Designing a nanobody against a Vibrio heme-binding protein

The target is the substrate-binding protein of a Vibrio heme/hemin ABC transporter.

Target sequence: ARKAQAESLKQDVQAQVQALNANQPNQAKKKKVLFLLIHEGRPANVAGSQTTPDAIIQLAGGQNPAATQLSSYKPLSTEAMVEMQPDVILVSGRSYETLGGADAILKAMPLLAATPAGKNKDIITIDGHALVGGLGLKSLAEAKRLNALLYP

Starting nanobody, numbered sequentially along the chain: QVQLVESGGGLVQAGGSLRLSCAASGSFFIILQMGWYRQAPGKQRELVAVIRLNGGTKYADSVEGRSTISSDNAKNTVYLQLSSLKPEDTAVYYCNANLLPLESGTLSEGYWGQGTQVTVSS

Predicted starting complex, target first:
Amino acid sequence: ARKAQAESLKQDVQAQVQALNANQPNQAKKKKVLFLLIHEGRPANVAGSQTTPDAIIQLAGGQNPAATQLSSYKPLSTEAMVEMQPDVILVSGRSYETLGGADAILKAMPLLAATPAGKNKDIITIDGHALVGGLGLKSLAEAKRLNALLYP
Amino acid sequence: QVQLVESGGGLVQAGGSLRLSCAASGSFFIILQMGWYRQAPGKQRELVAVIRLNGGTKYADSVEGRSTISSDNAKNTVYLQLSSLKPEDTAVYYCNANLLPLESGTLSEGYWGQGTQVTVSS
């Protein structure tokens, strides 16, 4: 019984990943996505490789430009963020509300107006519960939601 | 438990080619990134190439232009094709993976293979 239940879950997860892969564009049109931890009075951190936001971005069919250079959460200057040219910026829903929404975030980091994310105000929230504890099923569910937002 | 098993190493003459393979097996996981590192005697382990789930790749300067990393997601396997091999490529090559384990939530780069020896003779 334990083996059969485990195999069924594995097959379900594999099917969901395959469905996500089928609902994304070719490599050249994939969206560049950064996840930021933004705190008032402190430098922003970006999620590099080996982070849950990076896993969500990958599963959603996005490209995380921070993951090629950085692992874990690292401070990243606004200038470096602009150089990466993100199409979308992700933040937690709690941070989004605490900071006052997209306009407030862009006002605090005005150089981002030189990126597609800033120009289009493409600041998207991720459910903080999907970021906790490394539980892949919540992360997978959030990746499905993000995929639909990136590629409507 | 997740295990990474390398194969394809061996002795090859300078100018030759090798294809290394690394298969991931074990409990439930999603492969987010896999790659190859190498360590020559007396030197620190260094990146050779990585490939991410989204298809993005990165190569060390020392192998760019003469290496190709690819993946077969159905087999949970990553390949490194090395060509125009030089004696300086002699090292133990290690597979590394960033996995999202579905039974246990640790996102860690701590999944490493045992290594496969590549020896390039002149």

Every structure and binding outcome here is computed rather than measured.

1. The first step is L32F/G55A, and the predicted call is much weaker binding. In the starting design, binder Leu32 in CDR1 rests against target Ala55 and hydrogen-bonds through its backbone to target Gln58, while binder Gly55 in CDR2 only grazes target Gln27. The variant has no reliable pose, so crowding by the ring or the added methyl is only a guess. The starting design remains the current lead.

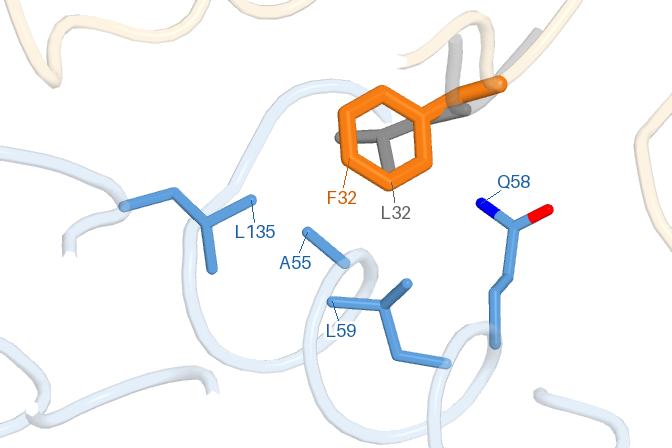
L32F near target Ala55, Gln58 and Leu59, with the old side chain in gray, the new one in orange and target residues in blue. Throughout, dashed lines are the polar contacts of just the one model drawn; the text counts only contacts that most of the models share.

2. L32W/L100I is predicted to impair binding, and is dropped. The binder's Leu32 becomes a bulky indole beside the target's helical Ala55, and its CDR3 Leu100, which lies against target Gly136, gains a branch near the backbone. Either could spoil a close fit, but no trustworthy pose emerges to tell us.

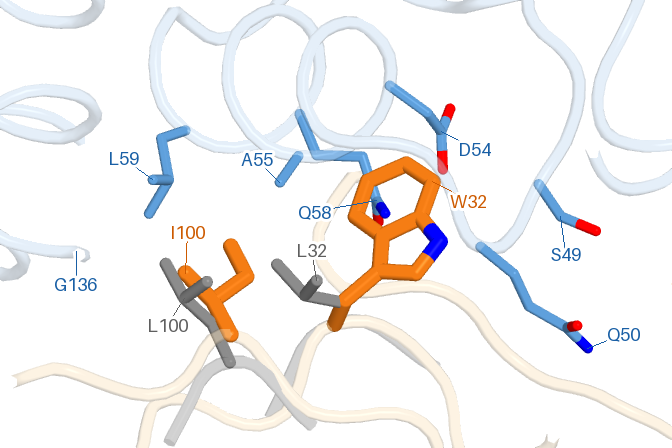
L32W/L100I laid onto the earlier pose, near target Ala55, Gln58, Leu59 and Gly136.

3. Binding-wise, the I30W/L32V variant is predicted to be impaired. In the current lead, which stays, binder Ile30 in CDR1 sits on a hydrophobic patch of target Val13, Val17 and Leu59. Tryptophan may be too large there, or valine too short to replace binder Leu32. The variant's placement is too uncertain to decide.

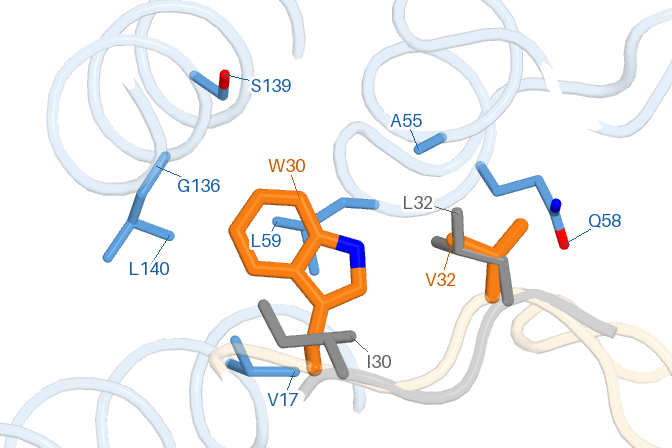
I30W/L32V with target Val17, Ala55, Gln58 and Leu59.

4. The F28Y/E109N variant is expected to bind less tightly than the current lead, and is set aside. Binder Phe28 in CDR1 leans on target Ala6 and Lys10, and binder Glu109 in CDR3 hardly reaches target Gln50. The swaps add a hydroxyl and remove a charge. No dependable pose results, and the old contacts do not explain the loss.

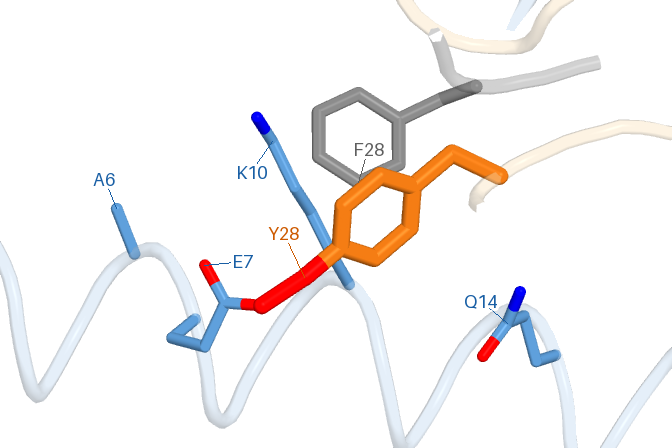
F28Y beside target Ala6, Lys10 and Gln14.

5. If the binder takes on N54L/G105M, its engagement with the target is expected to be greatly impaired. Binder Asn54 in CDR2 hydrogen-bonds through its backbone to target Gln27 and Lys30, and through its amide to the backbone of target Gly62. Leucine cannot make that last bond. Methionine adds bulk where binder Gly105 in CDR3 skims the target's Gly133–Leu135 loop. Both are plausible costs, though the variant cannot be placed with confidence. Neither swap is kept.

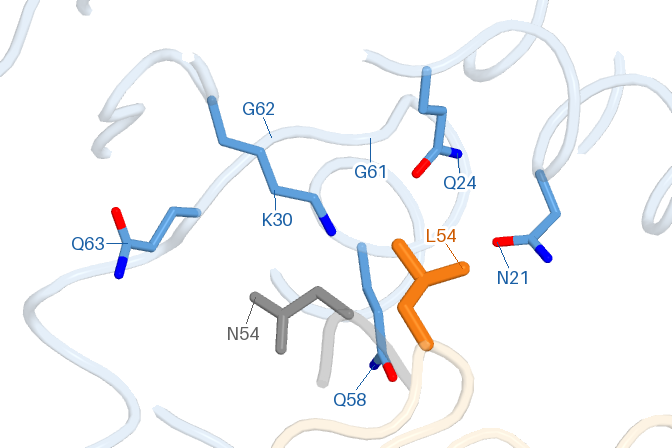
N54L among target Lys30, Gln58, Gly61 and Gly62.

6. Under L32E/L107E, modelled binding is far worse, and the pair is discarded. Binder Leu32 covers target Ala55, and binder Leu107 in CDR3 covers target Thr51 and Thr52. Carboxylates are costly to bury, and target Asp54 nearby could repel them. This remains inference, since no convincing pose is found.

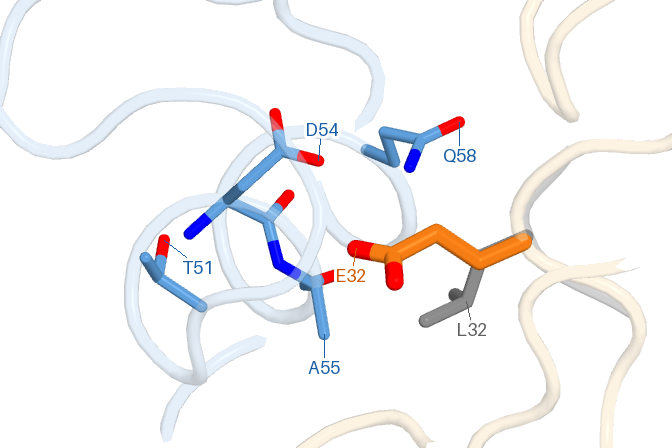
L32E laid onto the earlier pose, near target Thr51, Asp54, Ala55 and Gln58.

7. Next comes N54Q/G56N, and the predicted call is much stronger binding. The pose shifts. Binder Gln54, longer than asparagine by a methylene, nestles among target Lys30, Gln58, Gly61 and Gly62. Its amide hydrogen-bonds to Lys30 and the Gln58 backbone, and its own backbone bonds to target Gln63. Where binder Gly56 only brushed target Gln27, Asn56 lies against target Gln63 and Thr68. Binder Arg52 and Lys58 also reach Thr68, although some packing on target Val13, Gln58 and Leu59 is lost. A better-seated CDR2 seems to outweigh that loss, and this becomes the current lead.

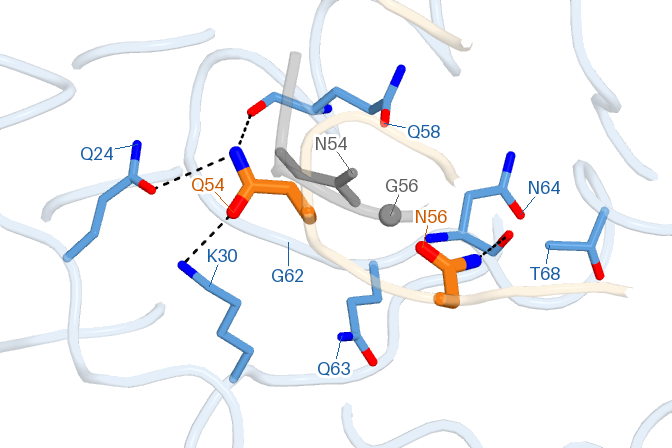
N54Q/G56N with target Lys30, Gln58, Gly62, Gln63 and Thr68.

8. Q54N/S108D is expected to weaken binding sharply, and is not kept. Shortening binder Gln54 may pull its amide away from target Lys30 and Gln58, which would agree with step 7. However, binder Ser108 in CDR3, whose backbone bonds to target Gln50, gains a charge at the same time. With no reliable pose, the causes stay entangled.

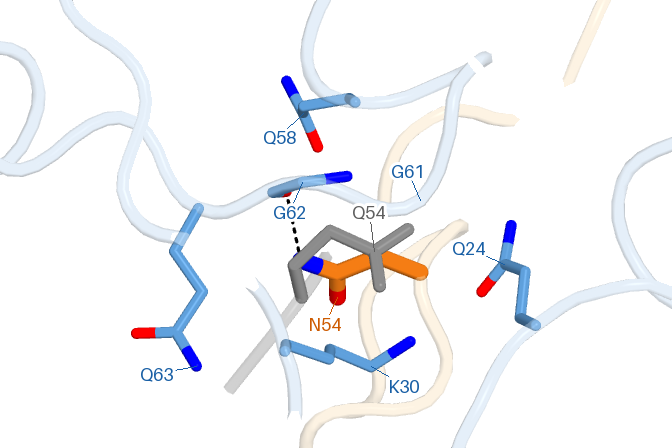
Q54N near target Lys30, Gln58, Gly61 and Gly62.

9. For binding, the L102G/L107I variant is predicted to be severely impaired. Glycine removes the side chain that binder Leu102 sets against target Val13 and may loosen CDR3. Isoleucine reshapes binder Leu107, now against target Gln50 and Thr51. Lost hydrophobic packing is a reasonable suspicion, but the new pose is uncertain. The current lead stands.

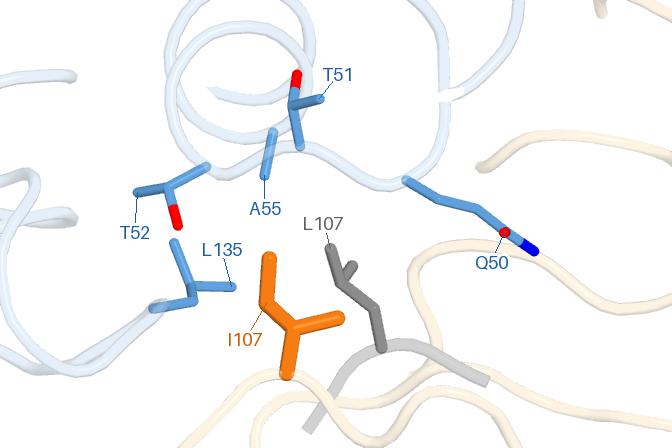
L107I beside target Gln50, Thr51 and Thr52.

10. The F28D/N98H variant is expected to bind more tightly than the current lead, and replaces it. Binder Phe28 has been touching target Lys10 and Gln14; Asp28 keeps the lysine contact and adds a salt bridge to it. Binder His98 in CDR3 lies against target Gln50 as asparagine did, and binder Leu102 picks up Gln14. Charge pairing is an attractive explanation, though neither swap is tested alone.

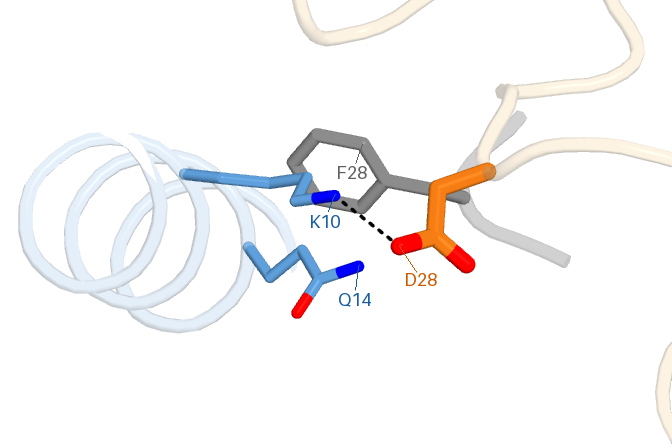
F28D with target Lys10 and Gln14.

11. With I30V/L102I, the binder's engagement is predicted to be much poorer. Binder residue 30 leaves target Val17 for Leu135, and binder residue 102 moves from target Gln14 to Lys10 and Val13. Some contacts appear elsewhere, but the backbone bonds from binder Leu32 to target Gln58 and from binder Gln54 to target Gln27 disappear. Small changes in hydrophobic shape apparently disturb the wider fit, and the current lead is retained.

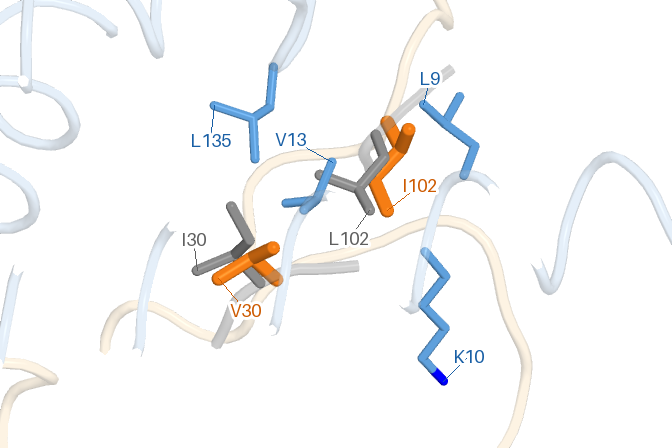
L102I/I30V, with the old binder laid onto the new pose, near target Lys10, Val13 and Leu135.

12. Under N56Q/E103M, computed binding is better, and both swaps carry forward. Binder Gln56 keeps asparagine's contacts with target Gln63 and Thr68 and extends a hydrogen bond to the backbone of target Asn64. In CDR3, binder Glu103 gives up a salt bridge to target Lys10, and Met103 instead packs against Leu9 and Lys10. A lysine offers a hydrocarbon stem as well as a charge, so hydrophobic contact may be a fair exchange.

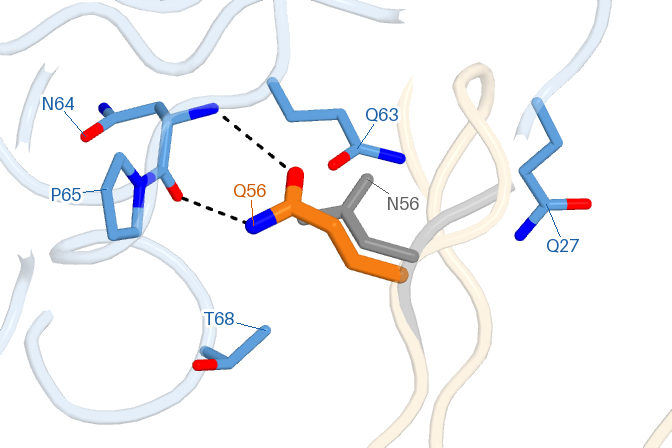
N56Q with target Gln63, Asn64 and Thr68.

13. We turn to Q54E/E109Q, where the predicted call is a large loss of binding. Binder Gln54 hydrogen-bonds to target Gln24, Lys30 and the Gln58 backbone. Glutamate has nearly the same shape but cannot donate to a backbone carbonyl. Binder Glu109 is only marginally in contact with target Gln50, so suspicion falls on position 54, without a credible pose to confirm it. The pair is dropped.

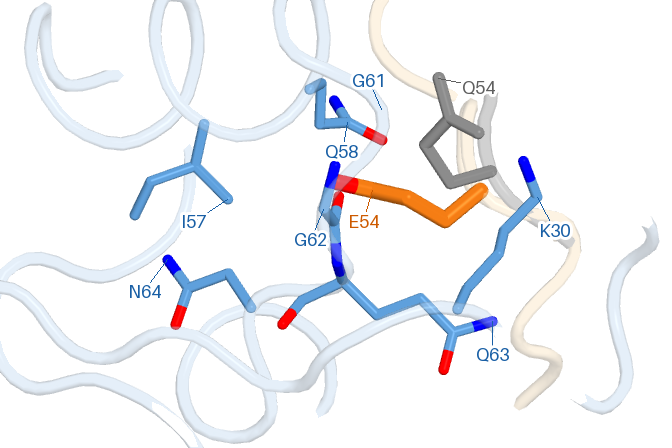
Q54E laid onto the earlier pose, near target Lys30, Gln58, Gly61 and Gly62.

14. L102F/M103L is predicted to improve binding, and becomes the current lead. Binder Leu102 touches target Val13, whereas Phe102 spans Val13, Gln14 and Leu135. Binder Leu103 keeps methionine's contacts with target Leu9 and Lys10, adds Val13, and takes over from binder Gly105 a backbone bond with target Leu135. Binder His98 also gains a hydrogen bond to target Gln50. Together the swaps appear to fill the space between the target's helix and loop more fully.

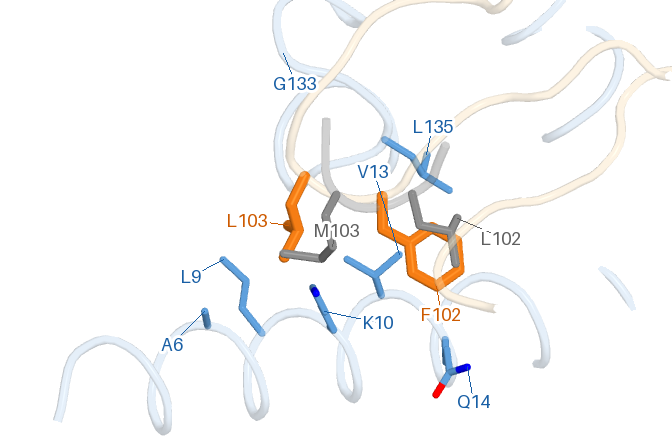
M103L/L102F against target Leu9, Lys10, Val13, Gln14 and Leu135.

15. In predicted binding, the Q54E/G105L variant is badly impaired, and it is rejected. Binder Glu54 still touches target Lys30, Gln58 and Gln63, but loses glutamine's hydrogen bonds and forms no salt bridge with the lysine. Binder Leu105 contacts target Gly136 but lacks glycine's backbone bond to Gly134. Backbone bonds from binder Leu32 to target Gln58 and binder Pro101 to target Leu135 also go. Both loops seem to suffer, and the result at position 54 echoes step 13.

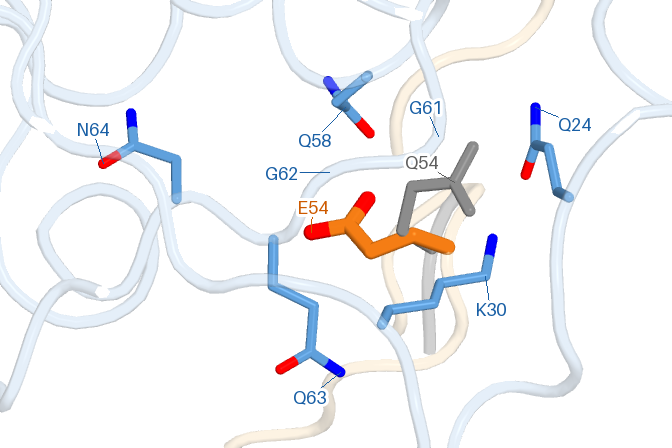
Q54E with target Gln24, Lys30, Gln58 and Gln63.

The best design is that of step 14, carrying F28D/N54Q/G56Q/N98H/L102F/E103L. It has a confidently modelled interface and is predicted to bind far better than the start.

Final sequence: QVQLVESGGGLVQAGGSLRLSCAASGSDFIILQMGWYRQAPGKQRELVAVIRLQGQTKYADSVEGRSTISSDNAKNTVYLQLSSLKPEDTAVYYCNAHLLPFLSGTLSEGYWGQGTQVTVSS

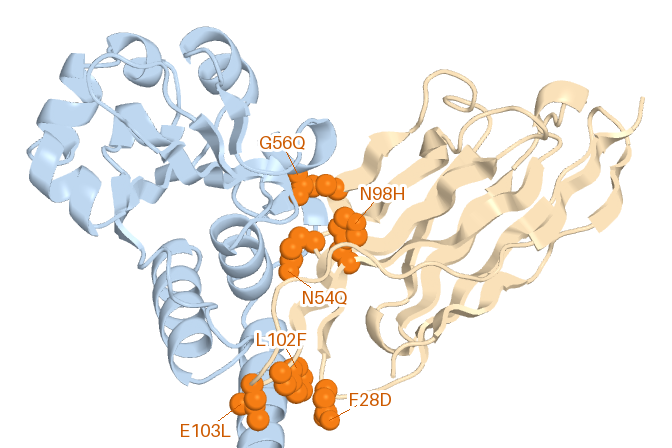
The final complex, with the target in pale blue, the binder in pale orange and side chains that differ from the start as orange spheres.

What does this target want? Because swaps come in pairs, preferences at single positions remain inferences. In CDR2, the predictions favor glutamine at 54, bonding to target Gln24, Lys30 and Gln58, and glutamine at 56, reaching the target's Asn64 backbone. Binder Arg52, never varied, pairs with target Asp54.

In CDR3 they favor substantial hydrophobic side chains, Phe102 and Leu103, against the target's Leu9–Gln14 helix. Binder Pro101, Leu103, Ser104 and Gly105 bond backbone to backbone with the target's Gly133–Leu135 loop, flanked by binder Leu100 and Leu107, while binder His98 meets target Gln50. In CDR1 they favor an acidic residue at 28 facing target Lys10, with aliphatic Ile30 and Leu32 on target Val17 and Ala55.

The predictions argue against leucine, asparagine or glutamate at binder position 54, bulk at 105, glycine or isoleucine at 102, and the replacements tried for Ile30, Leu32, Leu100 and Leu107.